User: The target is an Ig-like domain-containing protein.

Target sequence: MRLVTGITLLLALGVLGDTKTTQPNSVEGAEEEPVHLPCNHSTISGPEYIYWYRQIPHQGPEYLVHGLNNNVTNRMASLSIAKDRKSSTLVLPQVTLRDTAVYYCILRE

Starting minibinder: SSPKEQFIQALIFEFHAKFRRPYRAAIRAVDRLIRQAGGRGRRALRRLKKRVQRFFLNIAIRFENFISDLRNQ

Advisor: Every structure and every effect on binding here is a computed prediction, not a measurement.

User: The starting binder has no reliably placed contacts for Q53 or E64, both in helix 2. Would Q53I with E64H strengthen its grip on the target?

Advisor: No, the predicted grip weakens. This design has no dependable placement either, so contacts cannot explain the result. The starting binder remains the parent, on which further swaps are made.

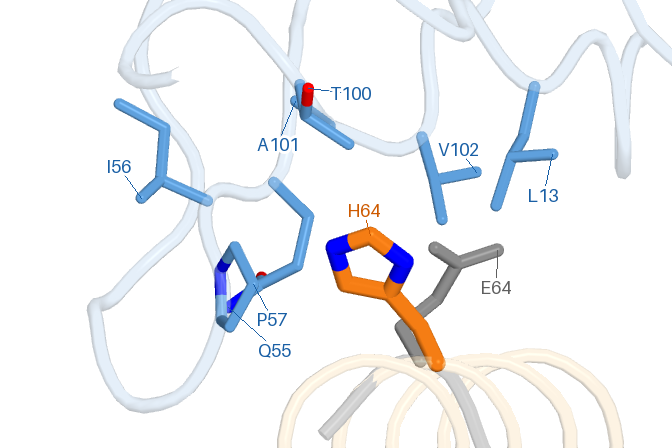
E64H is shown near target Q55, I56, P57 and V102, with the old side chain gray, the new one orange and target residues blue. Each close-up shows one of several predicted models, with close polar atoms joined by dashes; the description keeps to bonds found in a majority of the models.

User: Is the interaction likely to be reinforced by R21I in helix 1 with E64N, again at binder positions with no trustworthy contacts?

Advisor: No, it is predicted to be undermined. Where the binder sits is still uncertain, leaving no structural explanation, and the parent stays.

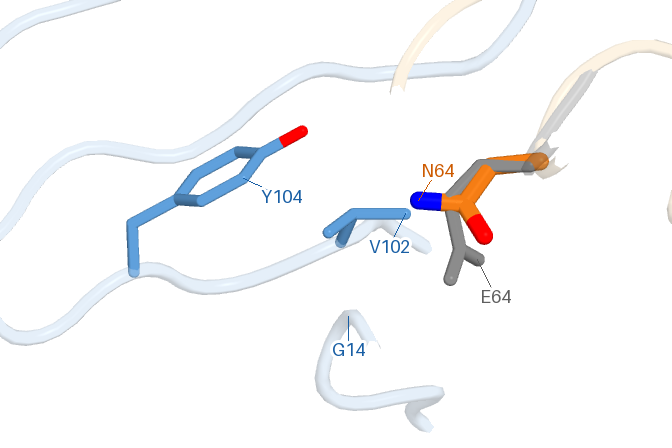
E64N is shown near target G14, V102 and Y104.

User: What is your verdict on Q53R with E64D, at the same unplaced helix 2 positions: a help, a hindrance, or neither?

Advisor: A large predicted help, and this design becomes the parent. The binder now settles into a defined site. Its R53 hydrogen-bonds to target S45, lies against S45 and G46, and forms a salt bridge with E48, while its D64 only grazes target L68 and N70. A long, positive side chain plausibly suits this polar loop and its acidic neighbor, though the two swaps are not tested separately.

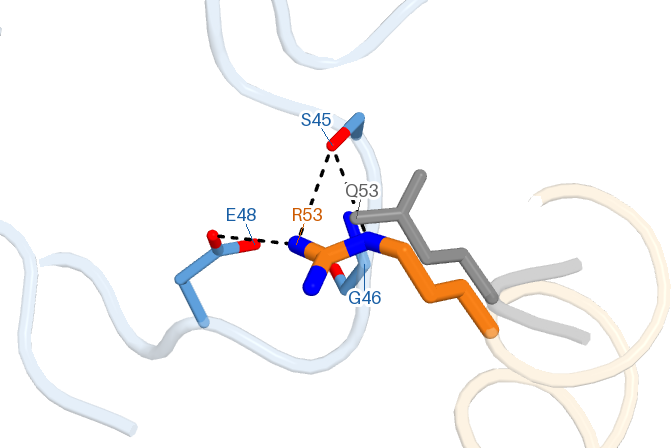
Q53R is shown with target S45, G46 and E48.

User: Binder F19 rests on target P47, Y23 on target P47 and E109, and L57 on target G46, P47 and L68. Would F19M, Y23V and L57I make the binder better?

Advisor: Probably not; it looks far worse in the prediction and loses its defined placement. Removing two aromatic rings and moving the leucine's branch point may dismantle the pocket around target P47, but no single swap can be blamed.

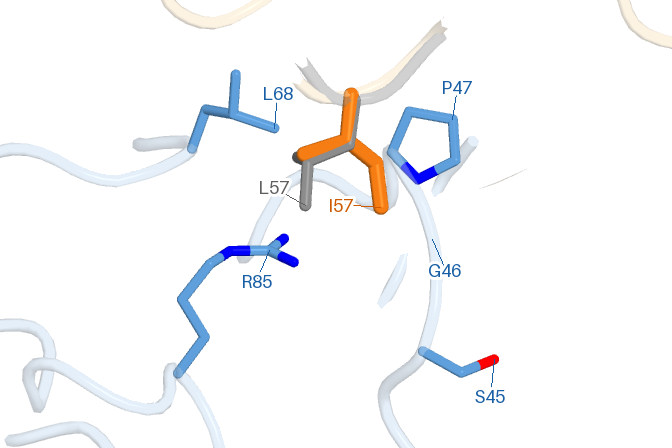
L57I is overlaid on the parent's pose beside target G46, P47, L68 and R85.

User: Binder R24 has no persistent target contact, while I61 sits against target L68 and N69. Would I regret ordering R24Y with I61Y?

Advisor: Probably; predicted binding gets much worse, and no new contacts can be trusted. A tyrosine may be too bulky for the space that binder I61 fills, although losing the positive charge at 24 could also matter.

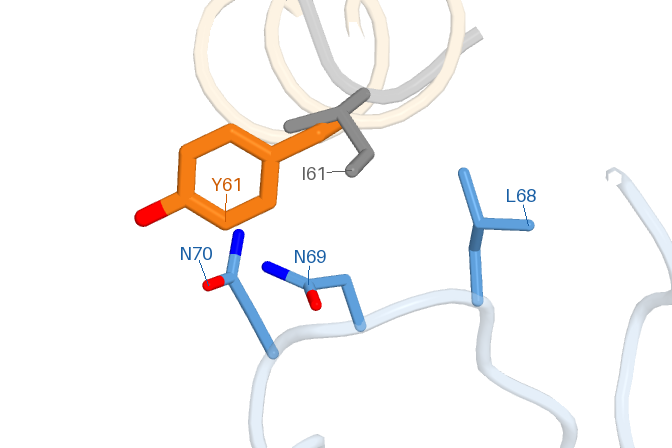
I61Y is overlaid on the parent's pose beside target L68, N69 and N70.

User: Binder H16 leans on target Y49, and R53 engages target S45, G46 and E48. What happens to binding if I introduce H16R and R53Q?

Advisor: Computed binding decreases sharply, and the binder no longer docks in a dependable way. Glutamine is shorter than arginine and neutral, so it cannot keep the salt bridge to target E48. That is one plausible cause, with H16R possibly contributing.

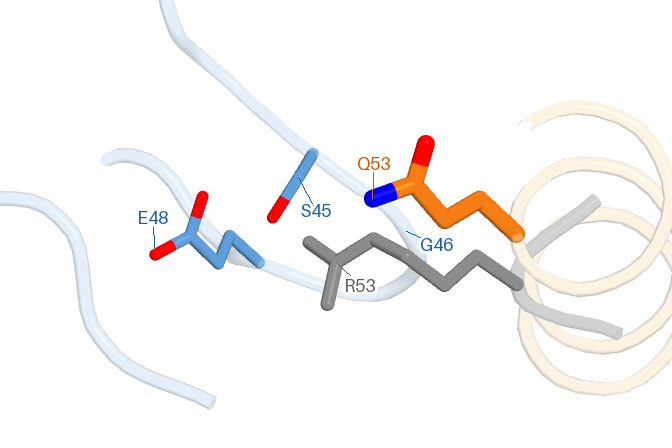
R53Q is shown with target S45, G46 and E48.

User: Binder R20 only brushes target E109, while R53 holds the target's S45 loop. Would R20K with R53Q tighten the grip?

Advisor: No, the modelled grip is much weaker, with no reliable docking. R20K keeps the charge at a marginal contact, so suspicion falls more on R53Q.

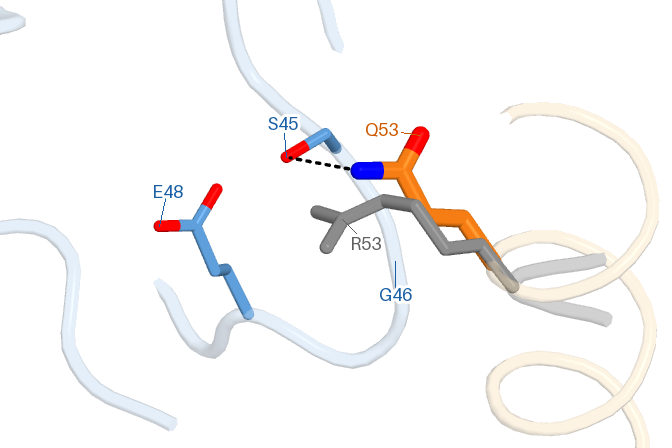
Target S45, G46 and E48 are drawn around the R53Q swap.

User: Binder P3 makes no lasting contact, unlike R53 with its hydrogen bond and salt bridge. Is P3A with R53Q likely to reinforce the interaction?

Advisor: No, the prediction has it badly undermined, and the placement becomes uncertain. Because binder position 3 lies outside the contact surface, this points more directly to the loss of R53.

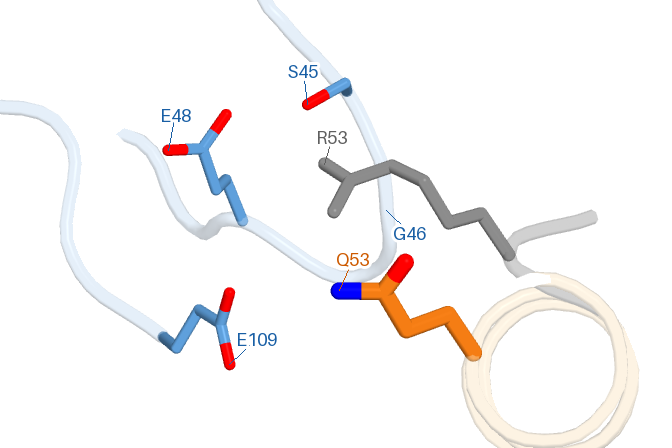
R53Q is shown with target S45, G46, E48 and E109.

User: Binder F19 touches target P47, next to where R53 meets target S45 and G46. Is F19W with R53Q a help, a hindrance, or neither?

Advisor: A large hindrance, as predicted binding goes, with no settled complex to inspect. The other designs carrying R53Q fare similarly, so this says little about tryptophan at 19.

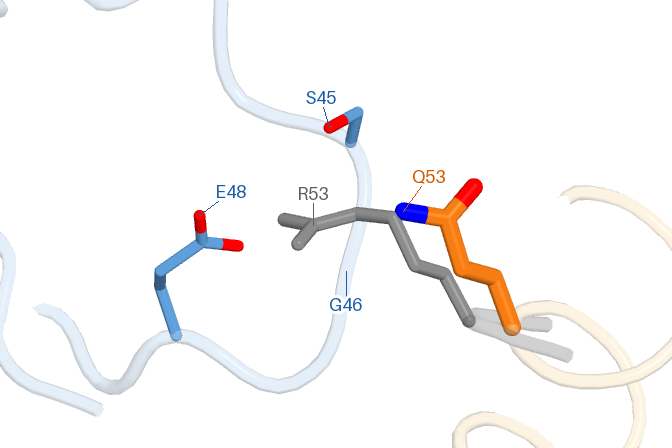
R53Q is overlaid on the parent's pose beside target S45, G46 and E48.

User: Binder H16 contacts target Y49, F56 skims target P47, and I61 meets target L68 and N69. Would H16W, F56L and I61H make a better binder?

Advisor: Probably not; the computed result is far worse, and the binder's position is unresolved. Extra bulk at 16, a lost ring at 56 or a more polar residue against target L68 could each be responsible.

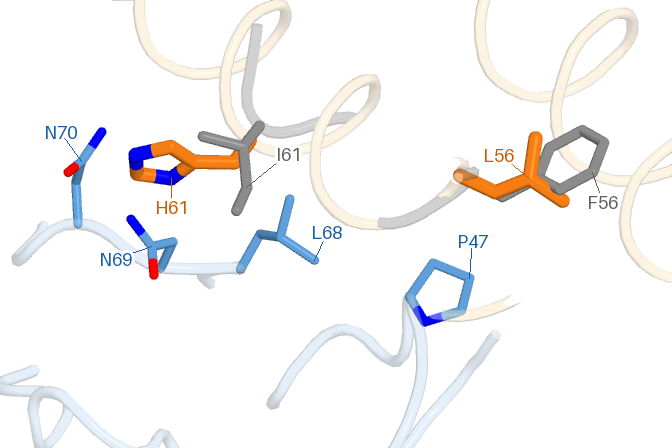
I61H and F56L are overlaid on the parent's pose beside target P47, L68, N69 and N70.

User: Binder R20 hardly reaches target E109, L48 has no regular contact, and R53 bonds to target S45 and E48. Are R20M, L48F and R53K swaps I'd regret ordering?

Advisor: No, predicted binding improves greatly, and this design becomes the parent. Binder M20 nestles against target P47 and E109. K53 keeps the hydrogen bond to target S45 and the contact with G46, without the salt bridge, and F48 stays off the interface. Elsewhere, binder R24 now meets target E109 and F56 closes onto target P47, while H16 loses its packing against target Y49, and F19 and L57 lose theirs against target P47.

Flexible, nonpolar methionine may cover the proline ring better than arginine does, though the three swaps share the credit. The salt bridge to target E48 appears dispensable here.

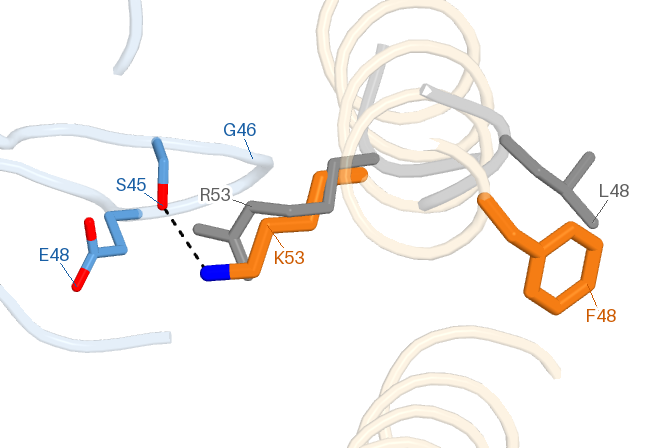
R53K and L48F are shown with target S45, G46 and E48.

User: In this parent, binder K18 has no stable target contact and D64 rests on target L68. I'm planning to introduce K18P and D64E. What happens to binding?

Advisor: Predicted binding increases, and both swaps pass into the new parent. Binder P18 also makes no stable contact, and E64 still rests on target L68. Binder F19 regains target P47 and R24 forms a salt bridge with target E109, while I61 loses target L68. Proline tends to bend a helix and might reposition its neighbors in helix 1, but its effect cannot be separated from that of the longer acid at 64.

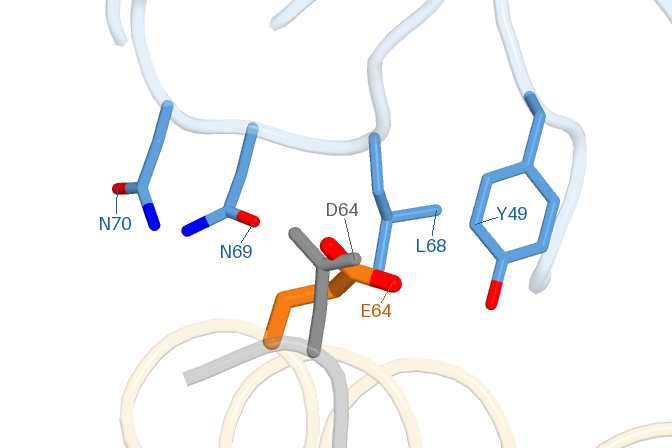
D64E is shown with target Y49, L68, N69 and N70.

User: Binder M20 covers target P47 and E109, and K53 hydrogen-bonds to target S45 while lying along S45 and G46. Would M20R with K53Q strengthen the grip?

Advisor: No, it is expected to weaken greatly. Binder R20 hydrogen-bonds to the backbone of target E109 but loses P47 and brings its positive charge close to target R108. Binder Q53 keeps only target G46. Binder H16 and E64 gain contacts with target Y49, and Y23 with target E109, but I61 loses target N69 and N65 loses its hydrogen bond to target N70. Charge repulsion and the lost hydrogen bonds probably outweigh the gains.

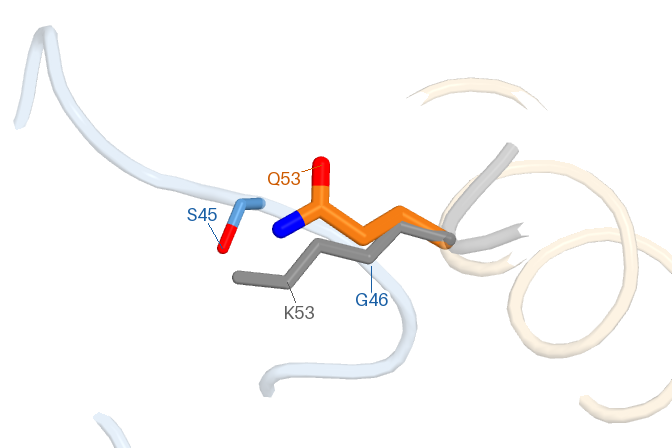
K53Q is shown with target S45 and G46.

User: Binder H16 lightly touches target Y49 and E109, and N65 hydrogen-bonds to target N70. Are H16Y and N65Y likely to reinforce the interaction?

Advisor: No, they are predicted to undermine it severely, leaving no credible docking. Tyrosine probably cannot reproduce asparagine's short-range hydrogen bond, and either new ring might crowd the interface.

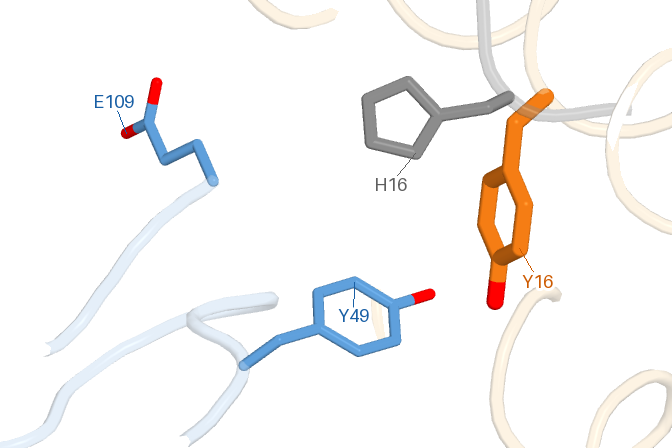
H16Y is overlaid on the parent's pose beside target Y49 and E109.

User: Binder Y23 lies on target P47, and L57 fits against target G46, L68 and R85. What is your verdict on Y23F with L57R?

Advisor: A major hindrance in the prediction, with the binder's placement in doubt. Arginine at 57 would replace a nonpolar contact with a positive charge beside target R85, which seems the likelier problem. Y23F removes only a hydroxyl, but a cost there cannot be excluded.

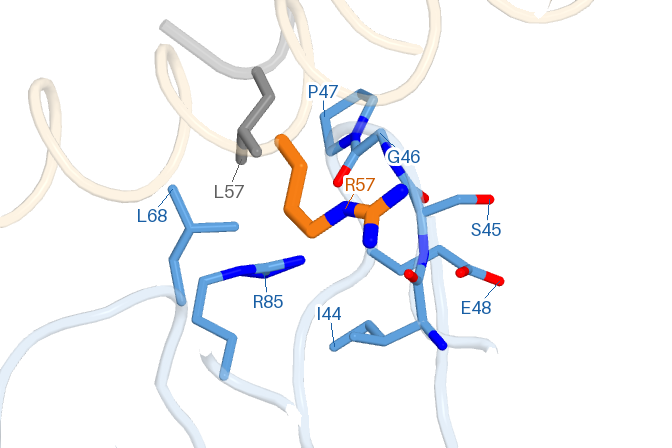
L57R is overlaid on the parent's pose beside target G46, P47, L68 and R85.

User: Binder F19 presses on target P47, and K53 holds target S45 and G46. Would F19N with K53Q improve the binder?

Advisor: Probably not; modelled binding looks far worse, and no contacts can be assigned with confidence. The pair likely weakens two holds on one target loop, the aromatic cover over P47 and the hydrogen bond to S45.

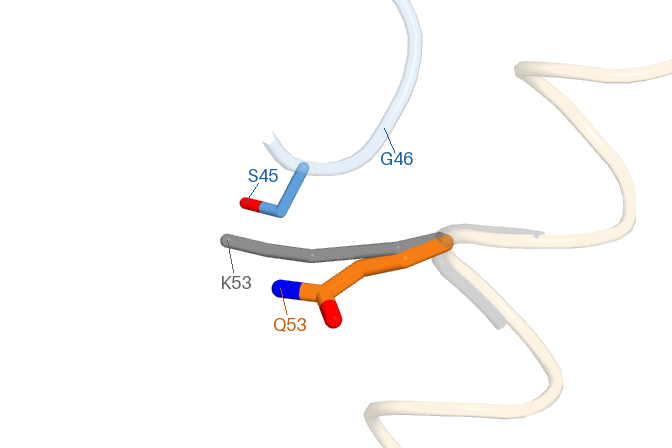
K53Q is overlaid on the parent's pose beside target S45 and G46.

User: Which design ranks highest overall?

Advisor: The current parent, which ranks far above the start and has a confidently predicted interface. It carries K18P, R20M, L48F and Q53K, with position 64 back at its starting glutamate.

Its sequence: SSPKEQFIQALIFEFHAPFMRPYRAAIRAVDRLIRQAGGRGRRALRRFKKRVKRFFLNIAIRFENFISDLRNQ

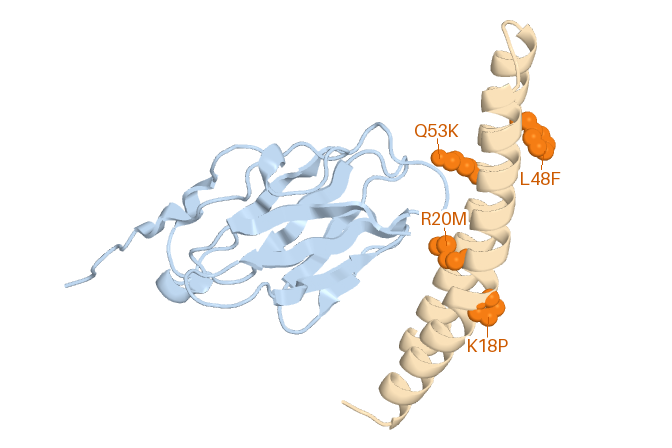
The whole complex is shown with the target pale blue, the binder pale orange and side chains that differ from the start as orange spheres.

User: What does this target want from a binder?

Advisor: The predictions favor nonpolar cover over the target's loops, edged by polar contacts. Target P47 is surrounded by aromatic binder residues F19, Y23 and F56 and the flexible M20, while binder L57 spans target G46, L68 and R85. At binder position 53 they favor a long, positive hydrogen-bond donor, lysine or arginine, reaching target S45. Binder R24 supplies a positive partner for target E109. Farther along helix 2, branched I61 meets target N69, E64 rests on target L68, and the small amide of N65 bonds to target N70.

They disfavor glutamine at 53, arginine at 20 or 57 near target R108 or R85, and stripping the rings around target P47. Designs with larger residues at 16 or rings at 61 or 65 also rank poorly. Since every design combines swaps, these preferences are inferences, with the most repeated support at position 53.